Mutations in a nanobody against a Streptomyces IPT/TIG domain-containing protein

Target sequence: MTFTLTGTNLAQATAVLVGATPAGFTVVSDSHIVVDAPPGTAGPLDVTVTTPGGISSPKTYNRVAAPGI

Starting nanobody, numbered sequentially along the chain: QVQLVESGGGSVQAGGSLRLSCAASGSTSSINVMGWFRQAPGKEREGVAALLPNIGRTYYANSVKGRFTVSLDNAKNTVYLQMNSLKPEDTALYYCAAVLRIRGRNGRGSSETYWGQGTQVTVSA

In silico complex, binder last:
């Protein structure tokens, strides 16, 4: 499934993690990343983005049938 | 391009240990995340552990936290998954994956994921 992360300083993203799972992603702009989340257990999962500037604070995403955020 | 070859799978009794290896070759300096996934028959593939090579940060699924450890040997471009206190429910085909950022034109970019062939782990009661 896919969902969009909105934030700042995303243009240089090198990795997106959904919980412990590396995810595919497309950087659309400095403020938007489309994430291709692998399937898994429903419930809250922390999503982080890594850039050369570091790892973002986790944003909690609730894995359900419909995409969040 | 990146090629990944897993090894170290096998059969073990519950409570036992195995160490899986994933040797990477090709454009390995471009790898941003190394991860381990598993898939049991009739189930969806799930992430097990991940490591960010440049930072050394590791992540674990709750079901394996405290029992599995992911590590990297930069000299051999090889990531390991040490699996301790194995349970029958850990039985699965284990895959290594590498994720890279691919620069697109006009400043956009996406990731690309490379997969190994998988190595079977079987844990008997």
């Amino acid at each position: 499934m896919t969902f969009t992360l909105t934030g700042t300083n995303l243009a240089q993203a090198t990795a997106v993690l959904v919980g412990a799972t590396p995810a595919g992603f497309t950087v659309v702009s400095d403020s938007h990343i489309v994430v291709d989340a692998p399937p898994g257990t429903a419930g809250p999962l922390d999503v982080t983005v890594t850039t050369p500037g570091g790892i973002s604070s986790p944003k909690t995403y609730n894995r359900v049938a419909a995409p969040g955020i | 391009q990146v090629q990944l070859v897993e090894s170290g799978g096998g059969s073990v009794q519950a409570g036992g240990s195995l160490r899986l290896s994933c040797a990477a070759s090709g454009s390995t300096s471009s790898i941003n995340v190394m991860g381990w996934f598993r898939q049991a028959p009739g189930k969806e593939r799930e992430g097990v552990a991940a490591l960010l090579p440049n930072i050394g940060r590791t992540y674990y699924a709750n079901s394996v936290k405290g029992r599995f450890t992911v590590s990297l040997d930069n000299a051999k471009n090889t990531v390991y998954l040490q699996m301790n206190s194995l349970k029958p429910e850990d039985t699965a085909l284990y895959y290594c994956a590498a994720v890279l950022r691919i620069r697109g034109r006009n400043g956009r970019g996406s990731s690309e994921t490379y997969w190994g062939q998988g190595t079977q782990v079987t844990v008997s009661a």

All structures and binding effects described here were computed, not measured.

1. The nanobody mutations L52W/I55H gave a design expected to be a much weaker binder than the starting sequence, which remained the template. Both original CDR2 side chains had rested against the target's own I55. The mutant could not be placed reliably, so its contacts are unknown, but the larger rings may have fitted poorly against this aliphatic side chain.

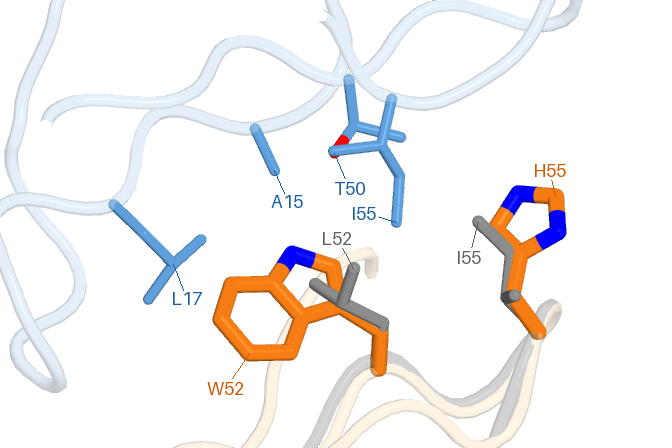
L52W/I55H laid onto the template's pose near target A15, L17, T50 and I55, with old side chains gray, new ones orange and target residues blue. Dashes in these pictures mark polar contacts in a single prediction; the text goes by what most predictions agree on, which may be fewer bonds.

2. R101I/S111T, in CDR3, left the score essentially unchanged, and the template was kept. Binder R101 had hydrogen-bonded to the backbone of target A11 and A13 and touched F25 and V27; isoleucine retained only the F25 contact. T111 preserved the serine's hydrogen bonds to target F25 and also reached G24. New bonds from binder E44 and R103 to the backbone of target G40 and A13, respectively, may have offset the losses.

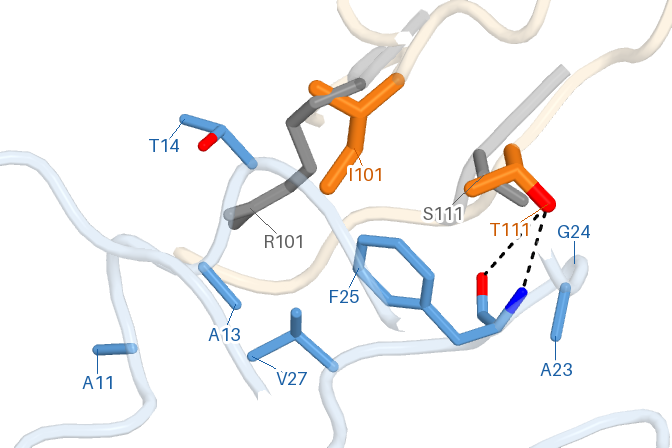
R101I/S111T beside target A11, A13, G24, F25 and V27.

3. L52Y/Y59F was inferior to the template by the score. Binder L52 had touched target I55, while Y59 had lain against target L17 and A20. No dependable pose emerged, leaving it unclear whether the added bulk at 52 or the missing hydroxyl at 59 mattered more.

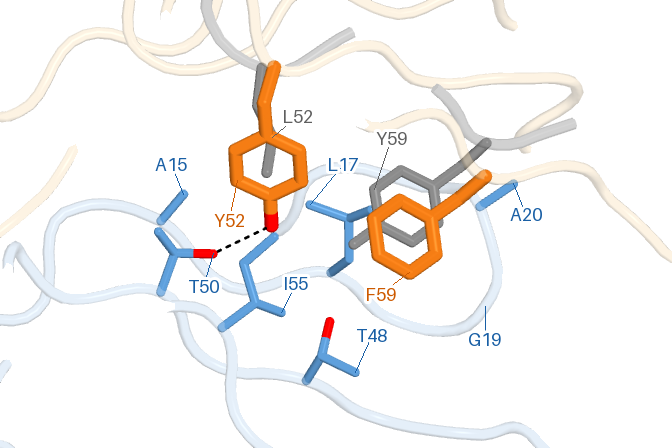
L52Y/Y59F near target L17, A20 and I55.

4. N32Q/A50Y was predicted to destabilize the complex severely. In the template, N32 of CDR1 met target T14, and A50 of CDR2 met target P22. The mutant's position was uncertain, although crowding is plausible when tyrosine replaces a methyl group already in contact with the target.

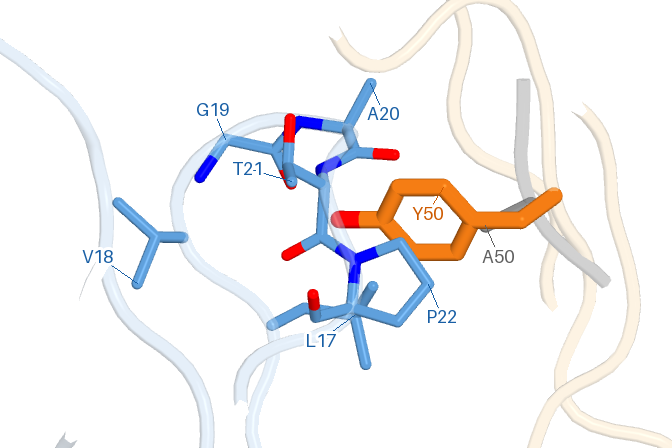
A50Y laid onto the template's pose near target L17, A20, T21 and P22.

5. With G35Y/R108Y, the nanobody was expected to be a weaker binder. G35 of CDR1 had only grazed target P22, and R108 of CDR3 had brushed target V27 and V28. The tyrosine design had no well-defined binding mode, suggesting that light contact need not mean room for a ring.

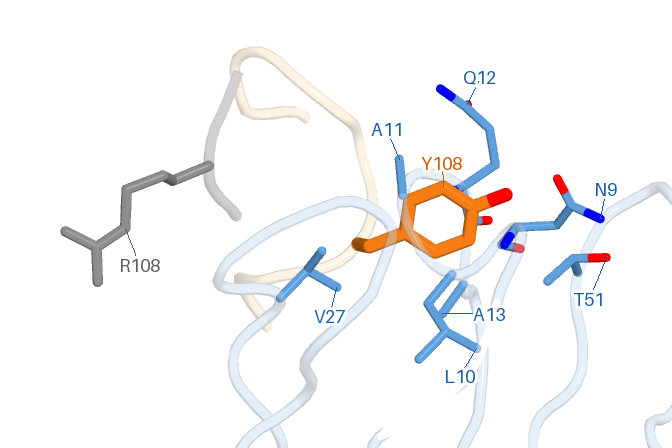
R108Y laid onto the template's pose near target A11, Q12 and V27.

6. G109Y/S110T, in CDR3, was far superior by the score and became the template. Y109 kept the glycine's main-chain hydrogen bond with target V27 and added packing against that residue. Whereas S110 had scarcely reached target F25 and T26, T110 hydrogen-bonded to the F25 backbone and to T26, against which it also nestled. Binder R101 exchanged its contacts with target A11, F25 and V27 for a bond to the Q12 backbone and contact with T14. A closer fit along the target strand probably explains the gain, though neither mutation was tested alone.

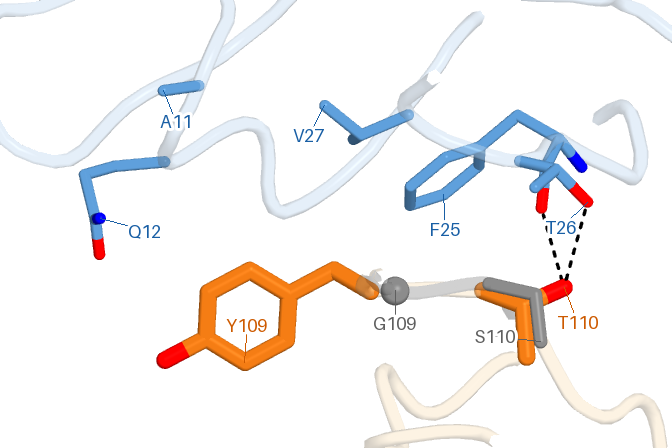
G109Y/S110T alongside target F25, T26 and V27.

7. R108K/Y109T was predicted to destabilize the complex relative to this new template. Binder R108 had by now settled against target V28, whereas lysine only skimmed T26 and V27. T109 retained both the main-chain bond and the contact with target V27, though with a smaller side chain. Preserving the charge at 108 and the backbone pairing at 109 thus appeared insufficient.

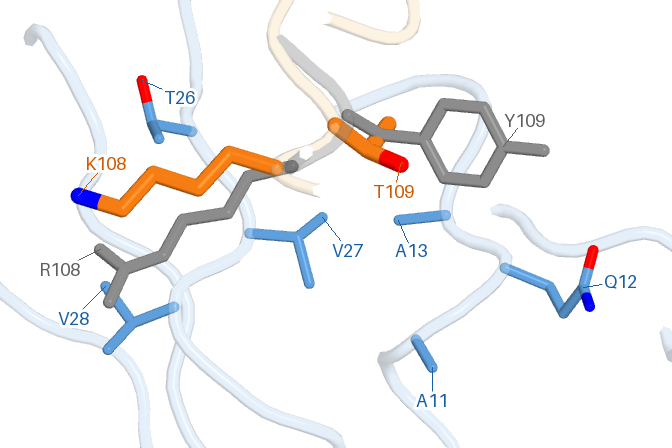
R108K/Y109T beside target T26, V27 and V28.

8. The G35S/I55P design was expected to be a stronger binder, and both mutations were carried forward. S35 made full contact with target P22, which glycine had hardly reached, and binder P55 still leaned on target I55. Binder N32 gained a hydrogen bond to the target T14 backbone, and V99 joined the group around P22. Binder V33 lost contact with target A15 and L17, as did A50 with P22. Serine may have filled a small gap while proline stiffened CDR2.

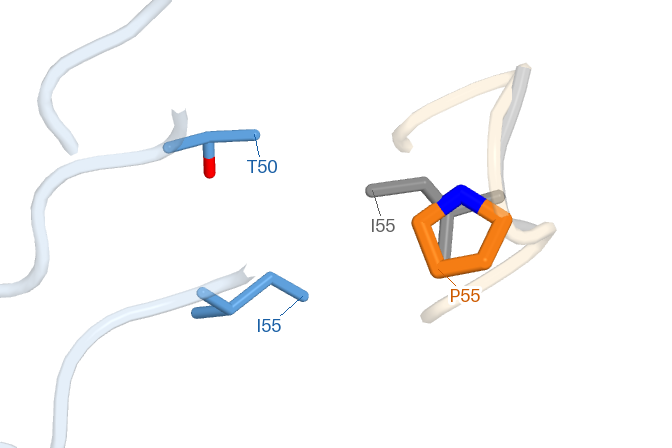
I55P next to target T50 and I55.

9. R57P/R108T proved far inferior to the template by the score. P57 touched target I55 as arginine had, but binder L52 and P55 both lost hold of it, perhaps because the additional proline reshaped CDR2. T108 merely brushed target T26 and V27, where arginine had lain against T26 and V28. Binder T110 also lost its bond to the target F25 backbone, so two parts of the interface loosened together.

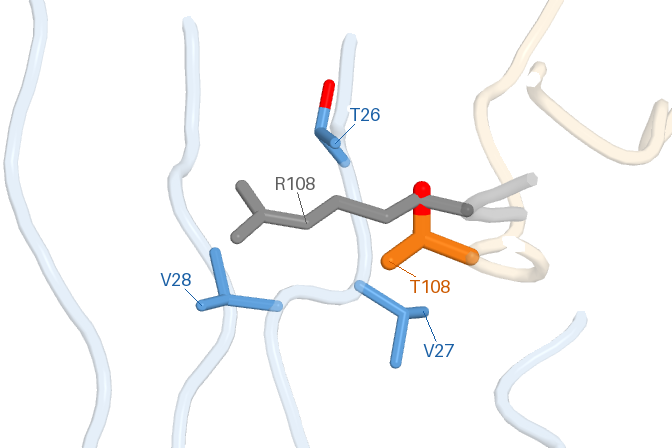
R108T near target T26, V27 and V28.

10. P53V/N54R, in CDR2, was predicted to stabilize the complex, and this design became the template. Neither original residue had touched the target consistently; V53 still did not, and R54 only approached target T50. Binder L52, however, gained contact with target L17. The mutated side chains' own contacts explain little, and the benefit may have come indirectly through the shape of the loop.

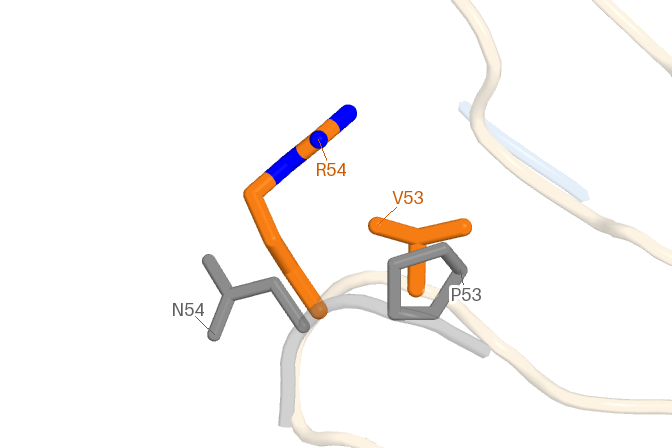
P53V/N54R, with no target residue close enough to be drawn.

11. N32P/T110A yielded a design expected to be a weaker binder than the template. P32 and A110 still touched target T14 and T26, respectively, but the hydrogen bonds to target T14, F25 and T26 disappeared. Binder R101 also lost its bond to the target A13 backbone, and R108 its contact with T26. A new contact between binder Y109 and target Q12 apparently could not make up for these losses.

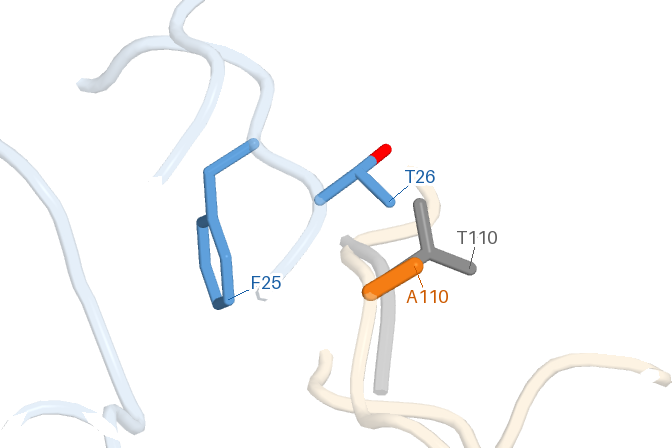
T110A beside target F25 and T26.

12. By the score, L52F/R108W was markedly inferior. Binder L52 had bridged target L17 and I55, and R108 had spanned target T26 and V28. No trustworthy arrangement was found for the mutant. As in designs 1, 3 and 5, rigid rings may have been poor substitutes for these more adaptable side chains.

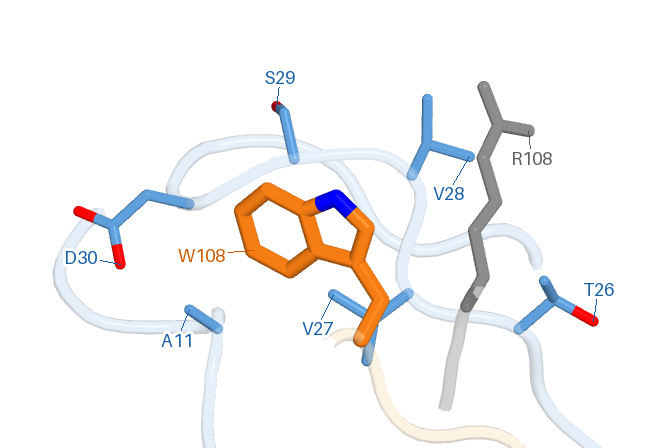
R108W near target T26, V27 and V28.

13. L52K/Y59A was predicted to destabilize the complex greatly, and its pose was unresolved. The original binder residues had together covered target L17, A20 and I55. Lysine would bring a charge to this nonpolar patch, while alanine would leave much of it uncovered; either could have contributed.

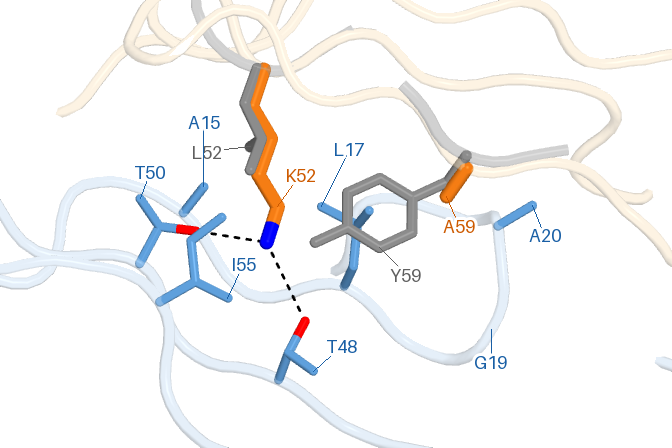
L52K/Y59A near target L17, A20 and I55.

14. After R101L/R108V, the design was expected to be a far weaker binder. L101 touched target F25 but lacked the arginine's bonds to the Q12 and A13 backbone and its contact with T14. V108 only skirted target T26 and V27. Binder T110 lost its F25 bond and its packing with target T26, although L52 gained contact with target T50. Because design 2 had tolerated a nonpolar residue at 101, on an earlier template, the loosening around 108 and 110 may account for much of the decline.

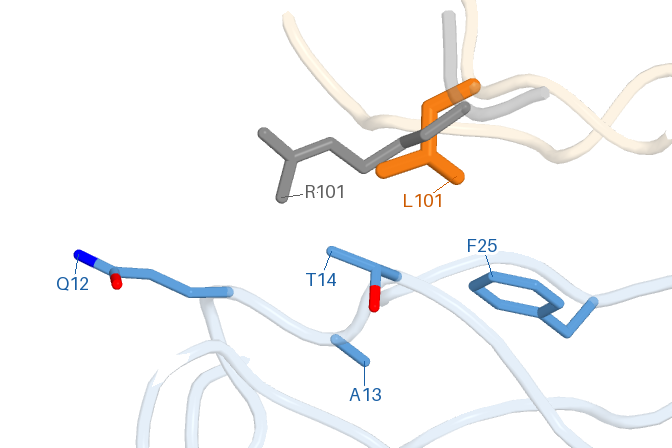
R101L near target Q12, A13, T14 and F25.

15. N32H/V33A, in CDR1, was much inferior by the score. Binder N32 had touched target T14 and hydrogen-bonded to its backbone, while V33 had rested on target P22. The mutant could not be positioned with any certainty. Histidine may have missed the asparagine's bonding geometry, and alanine offered less surface to the proline ring.

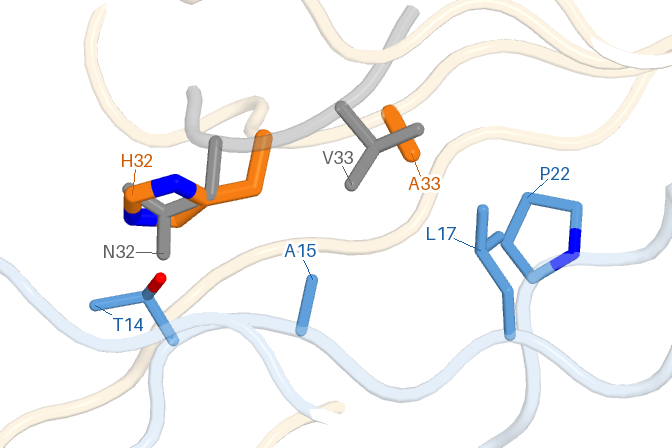
N32H/V33A beside target T14, A15 and P22.

16. V33I/T110G was predicted to destabilize the complex, and the template was retained. I33 added target A15 and L17 to the valine's P22 contact, and binder R101 gained a bond to the target A11 backbone and contact with Q12. G110, however, made neither of the threonine's hydrogen bonds to target F25 and T26, and binder Y109 lost its packing against target V27. As in design 11, removing the threonine probably weakened the fit along the strand.

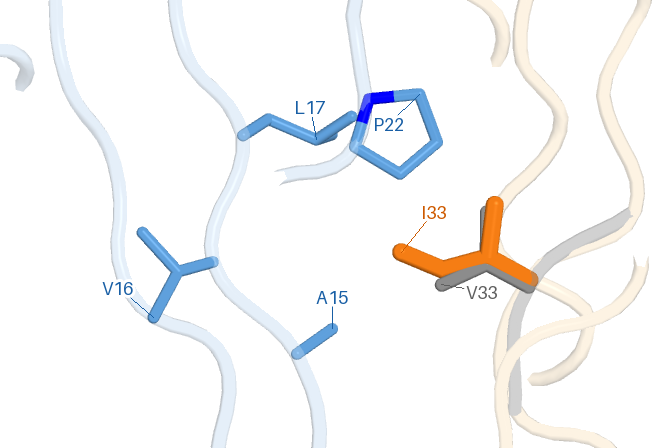
V33I near target A15, L17 and P22.

Design 10 was the best overall. It carried G35S/P53V/N54R/I55P/G109Y/S110T, had a confidently predicted interface and was far superior to the starting nanobody by the score.

Final sequence: QVQLVESGGGSVQAGGSLRLSCAASGSTSSINVMSWFRQAPGKEREGVAALLVRPGRTYYANSVKGRFTVSLDNAKNTVYLQMNSLKPEDTALYYCAAVLRIRGRNGRYTSETYWGQGTQVTVSA

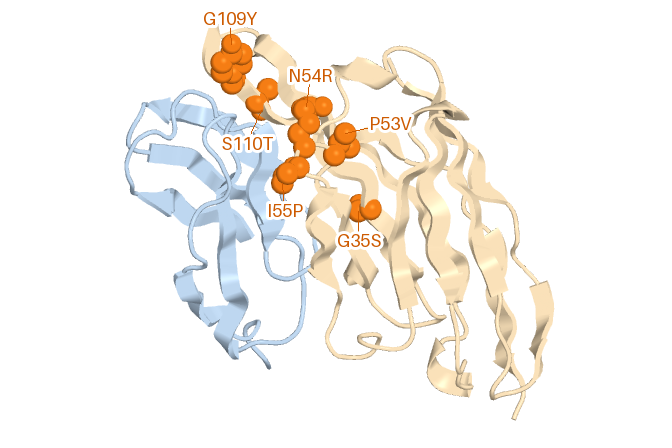
The final complex, with the target pale blue, the nanobody pale orange and side chains that differ from the start shown as orange spheres.

The predictions favor a binder whose CDR3 pairs with the target strand from F25 to V28. Binder Y109 and S111 supplied main-chain hydrogen bonds, T110 offered both a hydroxyl and a compact packing surface, and the long R108 side chain lay across target T26 and V28. Nearby, binder N32 and R101 hydrogen-bonded to the target backbone from Q12 to T14, although the need for arginine at 101 was less clear.

Elsewhere, the predictions favor closely fitted, largely nonpolar contacts. Binder V33, S35, F37 and V99 surrounded target P22, with framework E44 reaching target P39. Binder A50, L52 and Y59 covered target L17, while L52, P55 and R57 met target I55. Changes to avoid include aromatic rings at binder positions 35, 50 and 52, a charge at 52, proline at 57, truncation of Y59 or T110, and replacement of N32 or R108. Because every mutation was tested with a partner, these preferences for individual positions remain inferences.